# Nanobody design against a phosphopantetheine attachment site domain

The target was a phosphopantetheine attachment site domain protein from Micromonosporaceae.

Target sequence: MTTTTRTEIEIADWLTERVAYYLETPAEGVDRSAQLSDLGFDSVYAMTLSGDIEEWLNIEIDATVAWDHPTVLALAGYLHERLTGG

Starting nanobody, numbered sequentially along the chain: DVQLVESGGGLVQPGGSLRLSCAYSGSLGSGFIIDWYRQAPGKERELVAGIVVSRSTSADSTNYADSVKGRFTISRDSAKNTVYLQMNSLKPEDTAVYYCNALTRVRGRVYHYWGQGTQVTVSS

All structures and binding effects described here were computed, and none was measured.

## 1. Leu103Val

Judged against the parent, here the starting nanobody, the Leu103Val mutant's predicted hold on the target was neither firmer nor looser. In CDR3, leucine lay against target Ser43, Val44 and Met47. The shorter valine lost Val44 but kept the others, which apparently sufficed. The parent stayed.

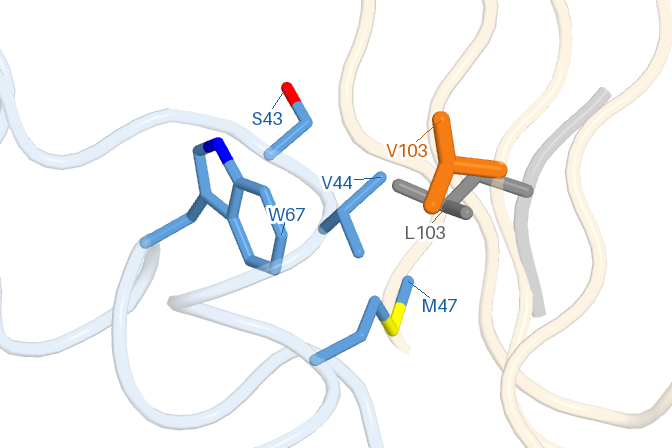
Leu103Val beside target Ser43, Val44, Met47 and Trp67, with the old side chain gray, the new one orange and target residues blue. Dashes in these pictures mark polar contacts in a single prediction; the discussion ignores those that don't recur across predictions.

## 2. Arg105Gly

In simulations, the Arg105Gly mutant was predicted to bind less favorably than the parent and was dropped. This CDR3 arginine had rested on target Met47, Ser50, Gly51 and Ala63, hydrogen-bonded to Ser50 and the Ile61 backbone, and formed a salt bridge with Glu54. Glycine has no side chain to do this work, and the mutant could not be placed reliably, suggesting that Arg105 was an anchor.

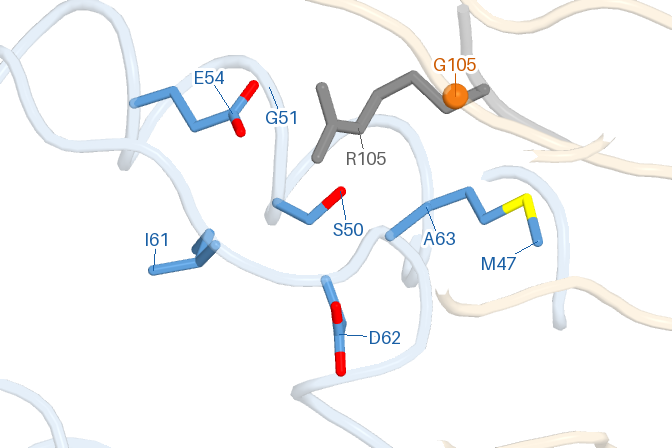
Arg105Gly with target Met47, Ser50, Gly51, Glu54 and Ile61.

## 3. Gly108Arg

The model predicted improved binding for Gly108Arg. Glycine had made no lasting contact from this CDR3 position, whereas arginine lay over target Gly51 and formed salt bridges with Asp52 and Glu55. Pairing with this acidic patch probably outweighed binder Leu103's lost contact with target Val44. The mutant became the parent.

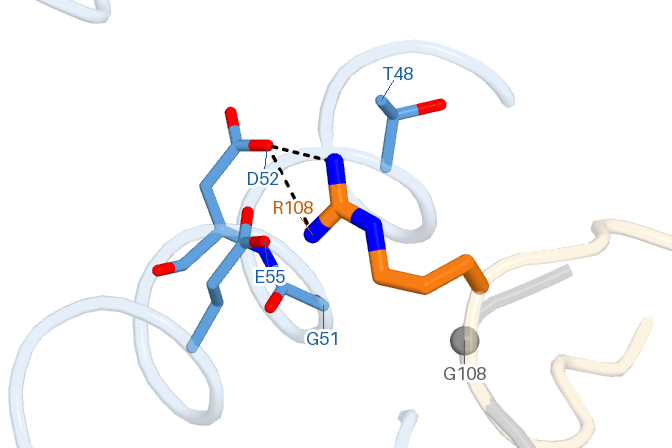
Gly108Arg with target Thr48, Gly51, Asp52 and Glu55.

## 4. Ile33Val and Leu103Val

With Ile33Val and Leu103Val, the predicted hold was firmer than the parent's, and both were carried forward. In CDR1, Val33 kept isoleucine's contact with target Trp67 but not Met47. Val103 added target Val44 to Ser43 and Met47. Binder Asp35 gained a hydrogen bond to target Ser43, while at target Asp62, binder Arg55 gained packing and Ser56 lost a backbone hydrogen bond. Smaller side chains may have let the surfaces settle together, though this mutant could not separate their contributions.

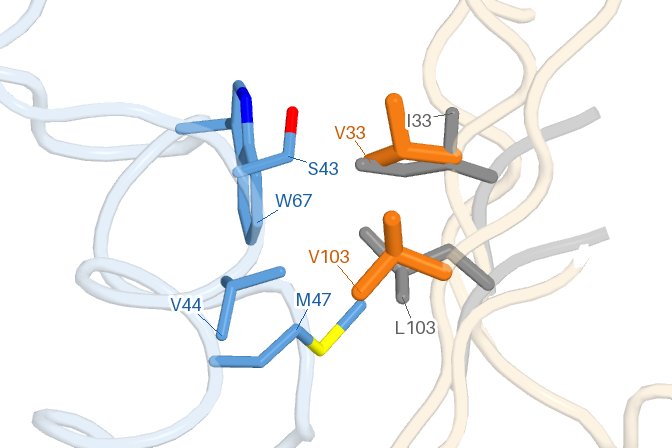
Ile33Val and Leu103Val with target Ser43, Val44, Met47 and Trp67.

## 5. Ser54Arg

The simulated Ser54Arg mutant was predicted to bind more favorably than the parent and replaced it. The CDR2 serine had only grazed target Asp62, Thr64 and Asp68. Arginine leaned against Asp68 and formed a salt bridge with it, so greater reach and a complementary charge were the likely benefits.

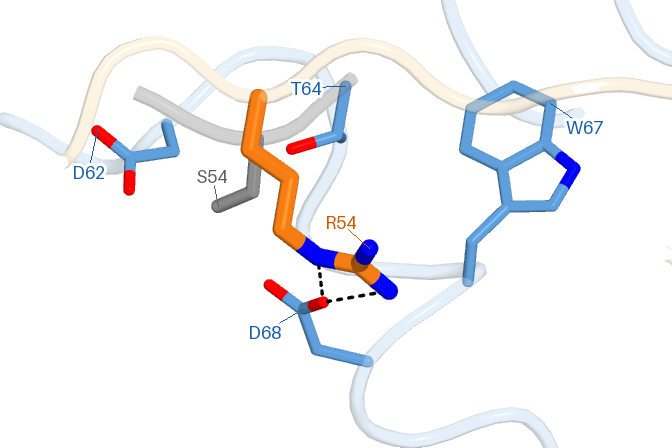
Ser54Arg with target Asp62, Thr64, Trp67 and Asp68.

## 6. Arg55Phe and Thr104Val

For Arg55Phe with Thr104Val, the model predicted essentially unaltered binding, and neither was kept. In CDR2, phenylalanine gave up arginine's salt bridge to target Asp62 and found no stable partner. CDR3 residue 104 merely brushed target Met47 before and after. Other contacts shifted, with binder Ser61 reaching target Trp67 and binder Arg105 losing its bond to the target Ile61 backbone. The Asp62 bridge appeared dispensable.

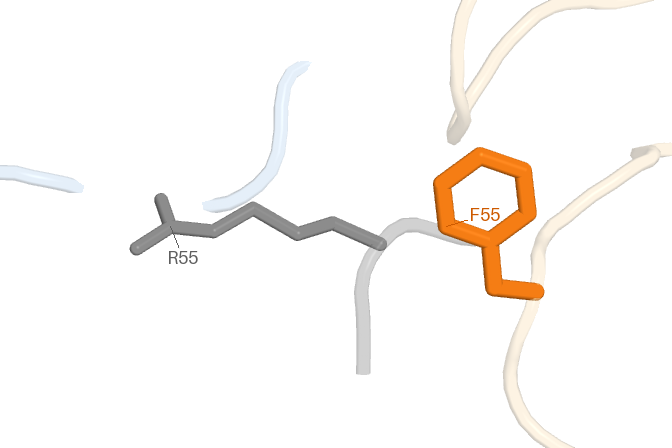
Arg55Phe, with the old binder laid onto the new pose and no target residue close enough to draw.

## 7. Val33Gln and Arg108Tyr

The predicted hold of the Val33Gln, Arg108Tyr mutant was far looser than the parent's, and it was discarded. Val33 had contacted target Trp67, and Arg108 target Glu55, but the mutant had no dependable pose. A polar group beside the tryptophan, the loss of positive charge near the acidic patch, or both could have been responsible.

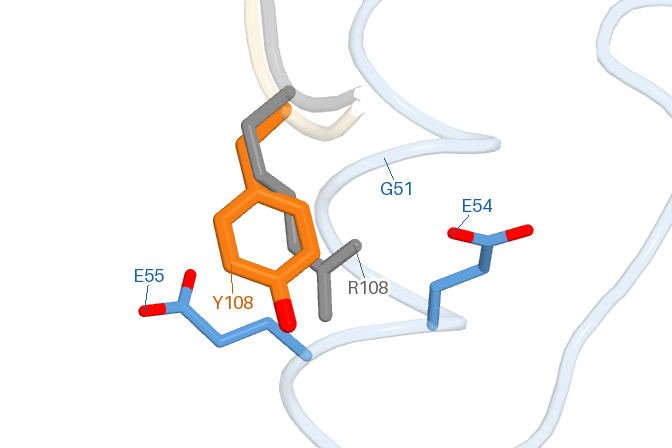
Arg108Tyr with target Gly51, Glu54 and Glu55.

## 8. Arg54Lys and Val103Asn

In simulations, Arg54Lys with Val103Asn was predicted to bind less favorably, so the parent stayed. Lysine bridged target Asp62 and Asp68 but lacked arginine's packing against Asp68. Asparagine kept target Ser43 and Met47 but lost Val44, plausibly because an amide suits that nonpolar spot poorly. Binder Arg55 also lost its bridge to target Asp62, and framework Asp66 came near the like-charged target Asp38. Neither mutation could be blamed alone.

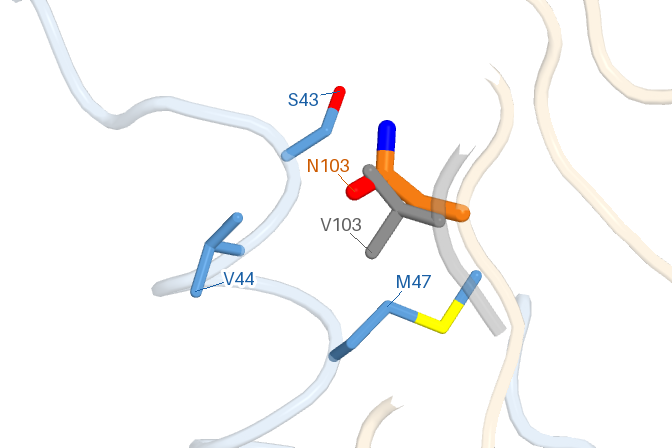
Val103Asn with target Ser43, Val44 and Met47.

## 9. Thr57Arg

The model predicted about the same binding for Thr57Arg, which was not adopted here. The CDR2 threonine had no regular partner, while arginine formed a salt bridge with target Asp68. Binder Ser61 also engaged target Trp67, and Arg54 traded packing on target Asp68 for a hydrogen bond to Thr64. However, binder Arg55 and Arg105 lost their links to target Asp62 and Ile61, respectively, so gains and losses may have cancelled.

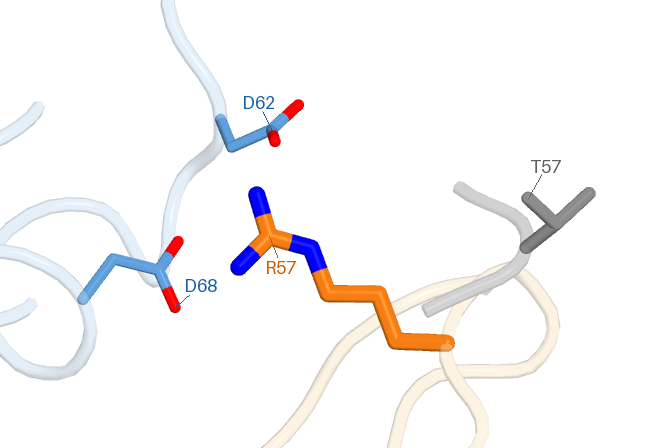
Thr57Arg with target Asp62 and Asp68.

## 10. Phe32Met and Val103Ile

Compared with the parent, Phe32Met with Val103Ile had a far looser predicted hold and was rejected. In CDR1, phenylalanine had skimmed target Met47 and Thr64, and methionine skimmed only Thr64. Isoleucine kept all of valine's partners. Contacts faded elsewhere, between binder Arg54, Arg55 and Val110 and target Asp68, Asp62 and Thr48, respectively. The local contacts did not explain so large a drop.

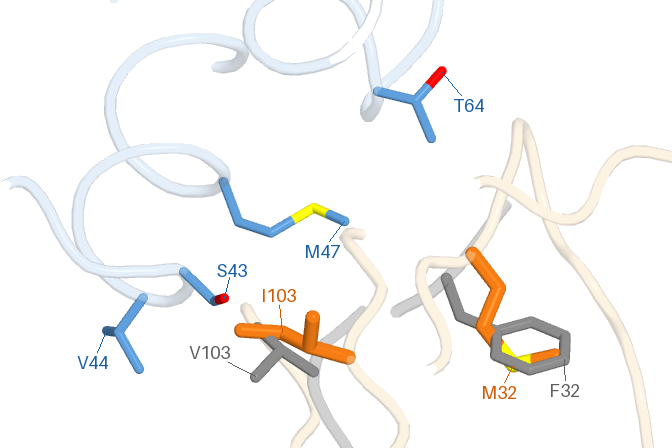
Phe32Met and Val103Ile with target Ser43, Val44, Met47 and Thr64.

## 11. Val33Ile and Val110Ala

The simulated Val33Ile, Val110Ala mutant was expected to bind less favorably than the parent and was set aside. Residue 33 touched target Trp67 either way. In CDR3, valine had covered target Met47 and Thr48, but alanine reached only Met47. Binder Arg55 also lost its bridge to target Asp62. Thinner packing at 110 was a plausible cause, although the extra bulk at 33 could have contributed.

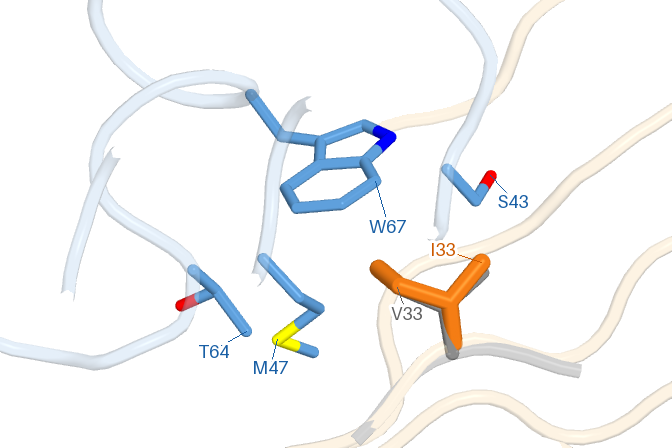
Val33Ile with target Ser43, Met47, Thr64 and Trp67.

## 12. Val103Trp and Arg105Asn

The model predicted severely impaired binding for Val103Trp with Arg105Asn, and both were dropped. No reliable pose emerged. Tryptophan may have crowded valine's place against target Ser43, Val44 and Met47, while the short, neutral asparagine could not reproduce arginine's salt bridge to target Glu54.

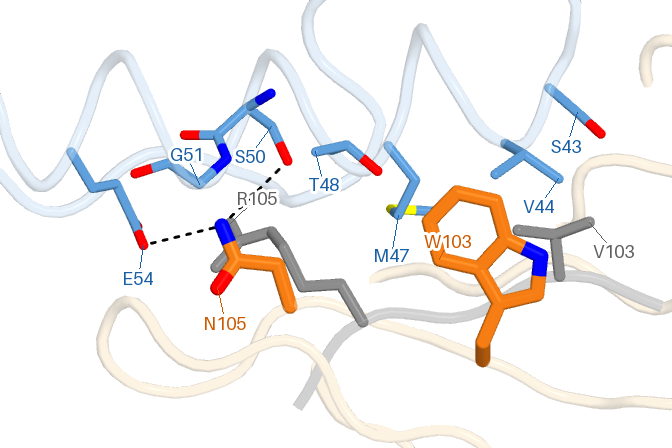
Val103Trp and Arg105Asn with target Ser43, Val44, Met47, Ser50 and Glu54.

## 13. Phe32Asn and Val33Gln

With Phe32Asn and Val33Gln, the predicted hold was much looser, and the parent was retained. Phe32 had lightly touched target Met47 and Thr64, and Val33 had sat against Trp67. The mutant's placement was uncertain, as in the earlier Gln33 mutant. This suggested that CDR1 needed nonpolar residues here, though neither mutation was tried alone.

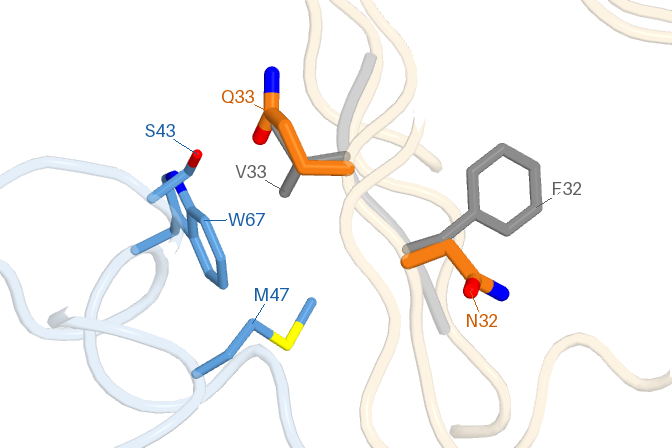
Phe32Asn and Val33Gln with target Ser43, Met47 and Trp67.

## 14. Val103Leu

In simulations, the Val103Leu reversion was predicted to bind far less favorably than the parent and was discarded. Leucine still met target Ser43, Val44 and Met47, but binder Asp35 lost its hydrogen bond to Ser43, and binder Arg54 gained contacts with target Trp67. The longer side chain may have disturbed the fit. Because leucine and valine were equivalent in mutant 1, the preference for valine seemed to depend on the mutations acquired since.

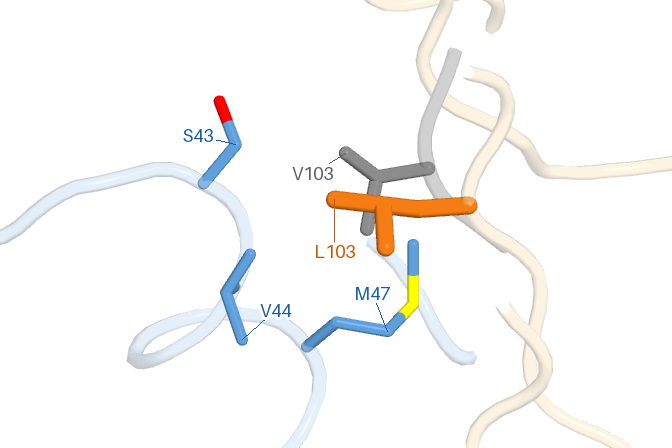
Val103Leu with target Ser43, Val44 and Met47.

## 15. Arg54Tyr and Val110Trp

For Arg54Tyr with Val110Trp, the model predicted greatly impaired binding, and neither was kept. The complex had no trustworthy pose. Tyrosine removed the charge that had paired with target Asp68, and tryptophan may have been too large for valine's position against target Met47 and Thr48.

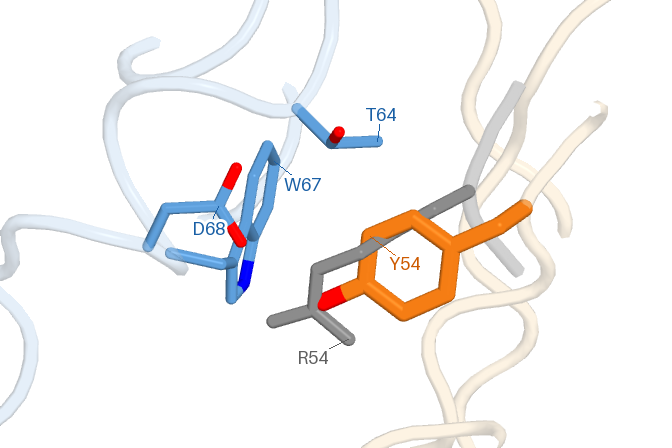
Arg54Tyr with target Thr64, Trp67 and Asp68, the mutant laid onto the parent's pose.

## 16. Thr57Arg and His112Gln

Judged against the parent, Thr57Arg with His112Gln had a firmer predicted hold, and both were carried forward. Arg57 only grazed target Asp68, and CDR3 Gln112 lay against target Val44 as histidine had. Framework Ser61 gained packing with target Trp67 and a hydrogen bond to Asp68, while binder Arg54, Arg55 and Arg105 shifted as in mutant 9. Since Thr57Arg alone had been neutral on this parent, Gln112 probably made the difference, alone or together with Arg57. Its own contacts did not show why.

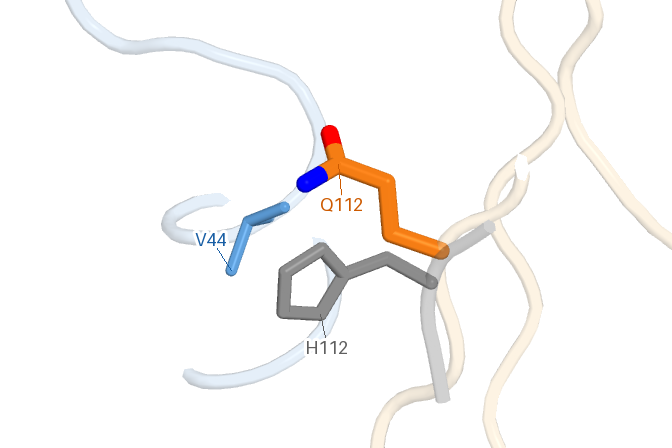
His112Gln with target Val44.

## 17. Phe32Tyr and Asp35Trp

The simulated Phe32Tyr, Asp35Trp mutant was expected to bind less favorably than the parent and was dropped. Tyr32 kept phenylalanine's faint contacts. In CDR1, Trp35 preserved the hydrogen bond to target Ser43 and added contact with Trp67. However, binder Ser61 lost target Trp67 and Asp68, and binder Arg54 lost Thr64, despite some new contacts nearby. The large ring may have displaced better interactions, but it was not tested alone.

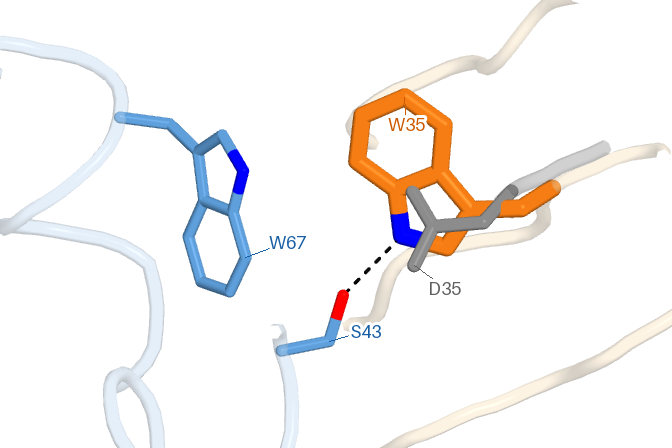
Asp35Trp with target Ser43 and Trp67.

## 18. Arg105His and Arg108Ala

The model predicted sharply impaired binding for Arg105His with Arg108Ala, so the parent stayed. Histidine kept contact with target Gly51 and Ala63 but lost the hydrogen bonds and the Glu54 salt bridge. Alanine only brushed target Gly51, giving up the bridges to Asp52 and Glu55. Leaving this acidic helix without its positive partners was the likely cause.

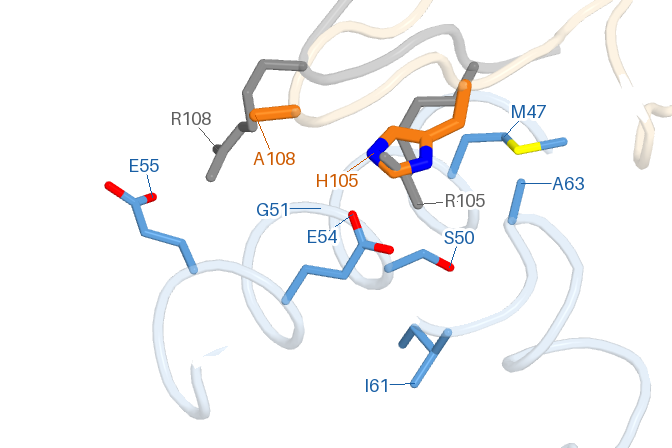
Arg105His and Arg108Ala with target Met47, Ser50, Gly51, Glu54 and Glu55.

## 19. Arg108Lys

The Arg108Lys mutant's predicted hold was about as firm as the parent's, and it was not adopted. Lysine kept the salt bridge to target Glu55 but lost Asp52, the packing and a hydrogen bond to the Gly51 backbone. Binder Asp66 no longer sat near target Asp38, which may have offset some loss. A long, positive side chain appeared to be the main requirement.

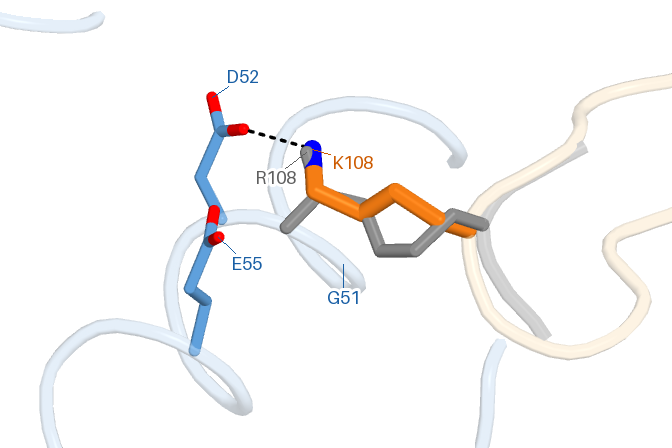
Arg108Lys with target Gly51, Asp52 and Glu55.

## Final design

Mutant 16 was the best overall, with a confidently modelled interface and far better predicted binding than the start. It carried Ile33Val, Ser54Arg, Thr57Arg, Leu103Val, Gly108Arg and His112Gln.

Final sequence: DVQLVESGGGLVQPGGSLRLSCAYSGSLGSGFVIDWYRQAPGKERELVAGIVVRRSRSADSTNYADSVKGRFTISRDSAKNTVYLQMNSLKPEDTAVYYCNAVTRVRRRVYQYWGQGTQVTVSS

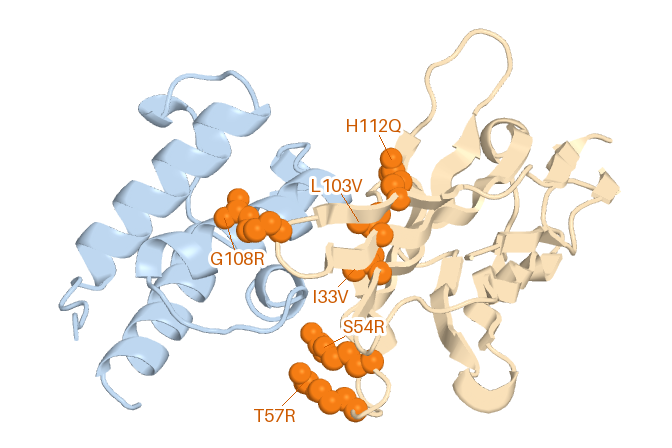
The final complex, with the target pale blue, the binder pale orange and side chains that differ from the start as orange spheres.

## What the predictions favored

The predictions favored long, positive side chains facing the target's acidic residues: binder Arg105 at Glu54, arginine or lysine at 108 near Glu55, and Arg54 at Asp68. Losing a salt bridge at binder position 55, or gaining one at 57, appeared to matter less.

Against target Val44, Met47, Thr48 and Trp67, they favored compact nonpolar residues, with valine at binder positions 33, 103 and 110. The clearest evidence was at 103, where even leucine was costly in the developed interface. Around these, binder Asp35 hydrogen-bonded to target Ser43, binder Val52 and Ser61 met target Trp67, and Gln112 was favored alongside Arg57.

The changes to avoid were removal of the positive charge at 54, 105 or 108, tryptophan at 35, 103 or 110, alanine at 110, and polar amides at 32, 33 or 103. Most of these warnings came from paired mutations and were therefore less certain for any single position.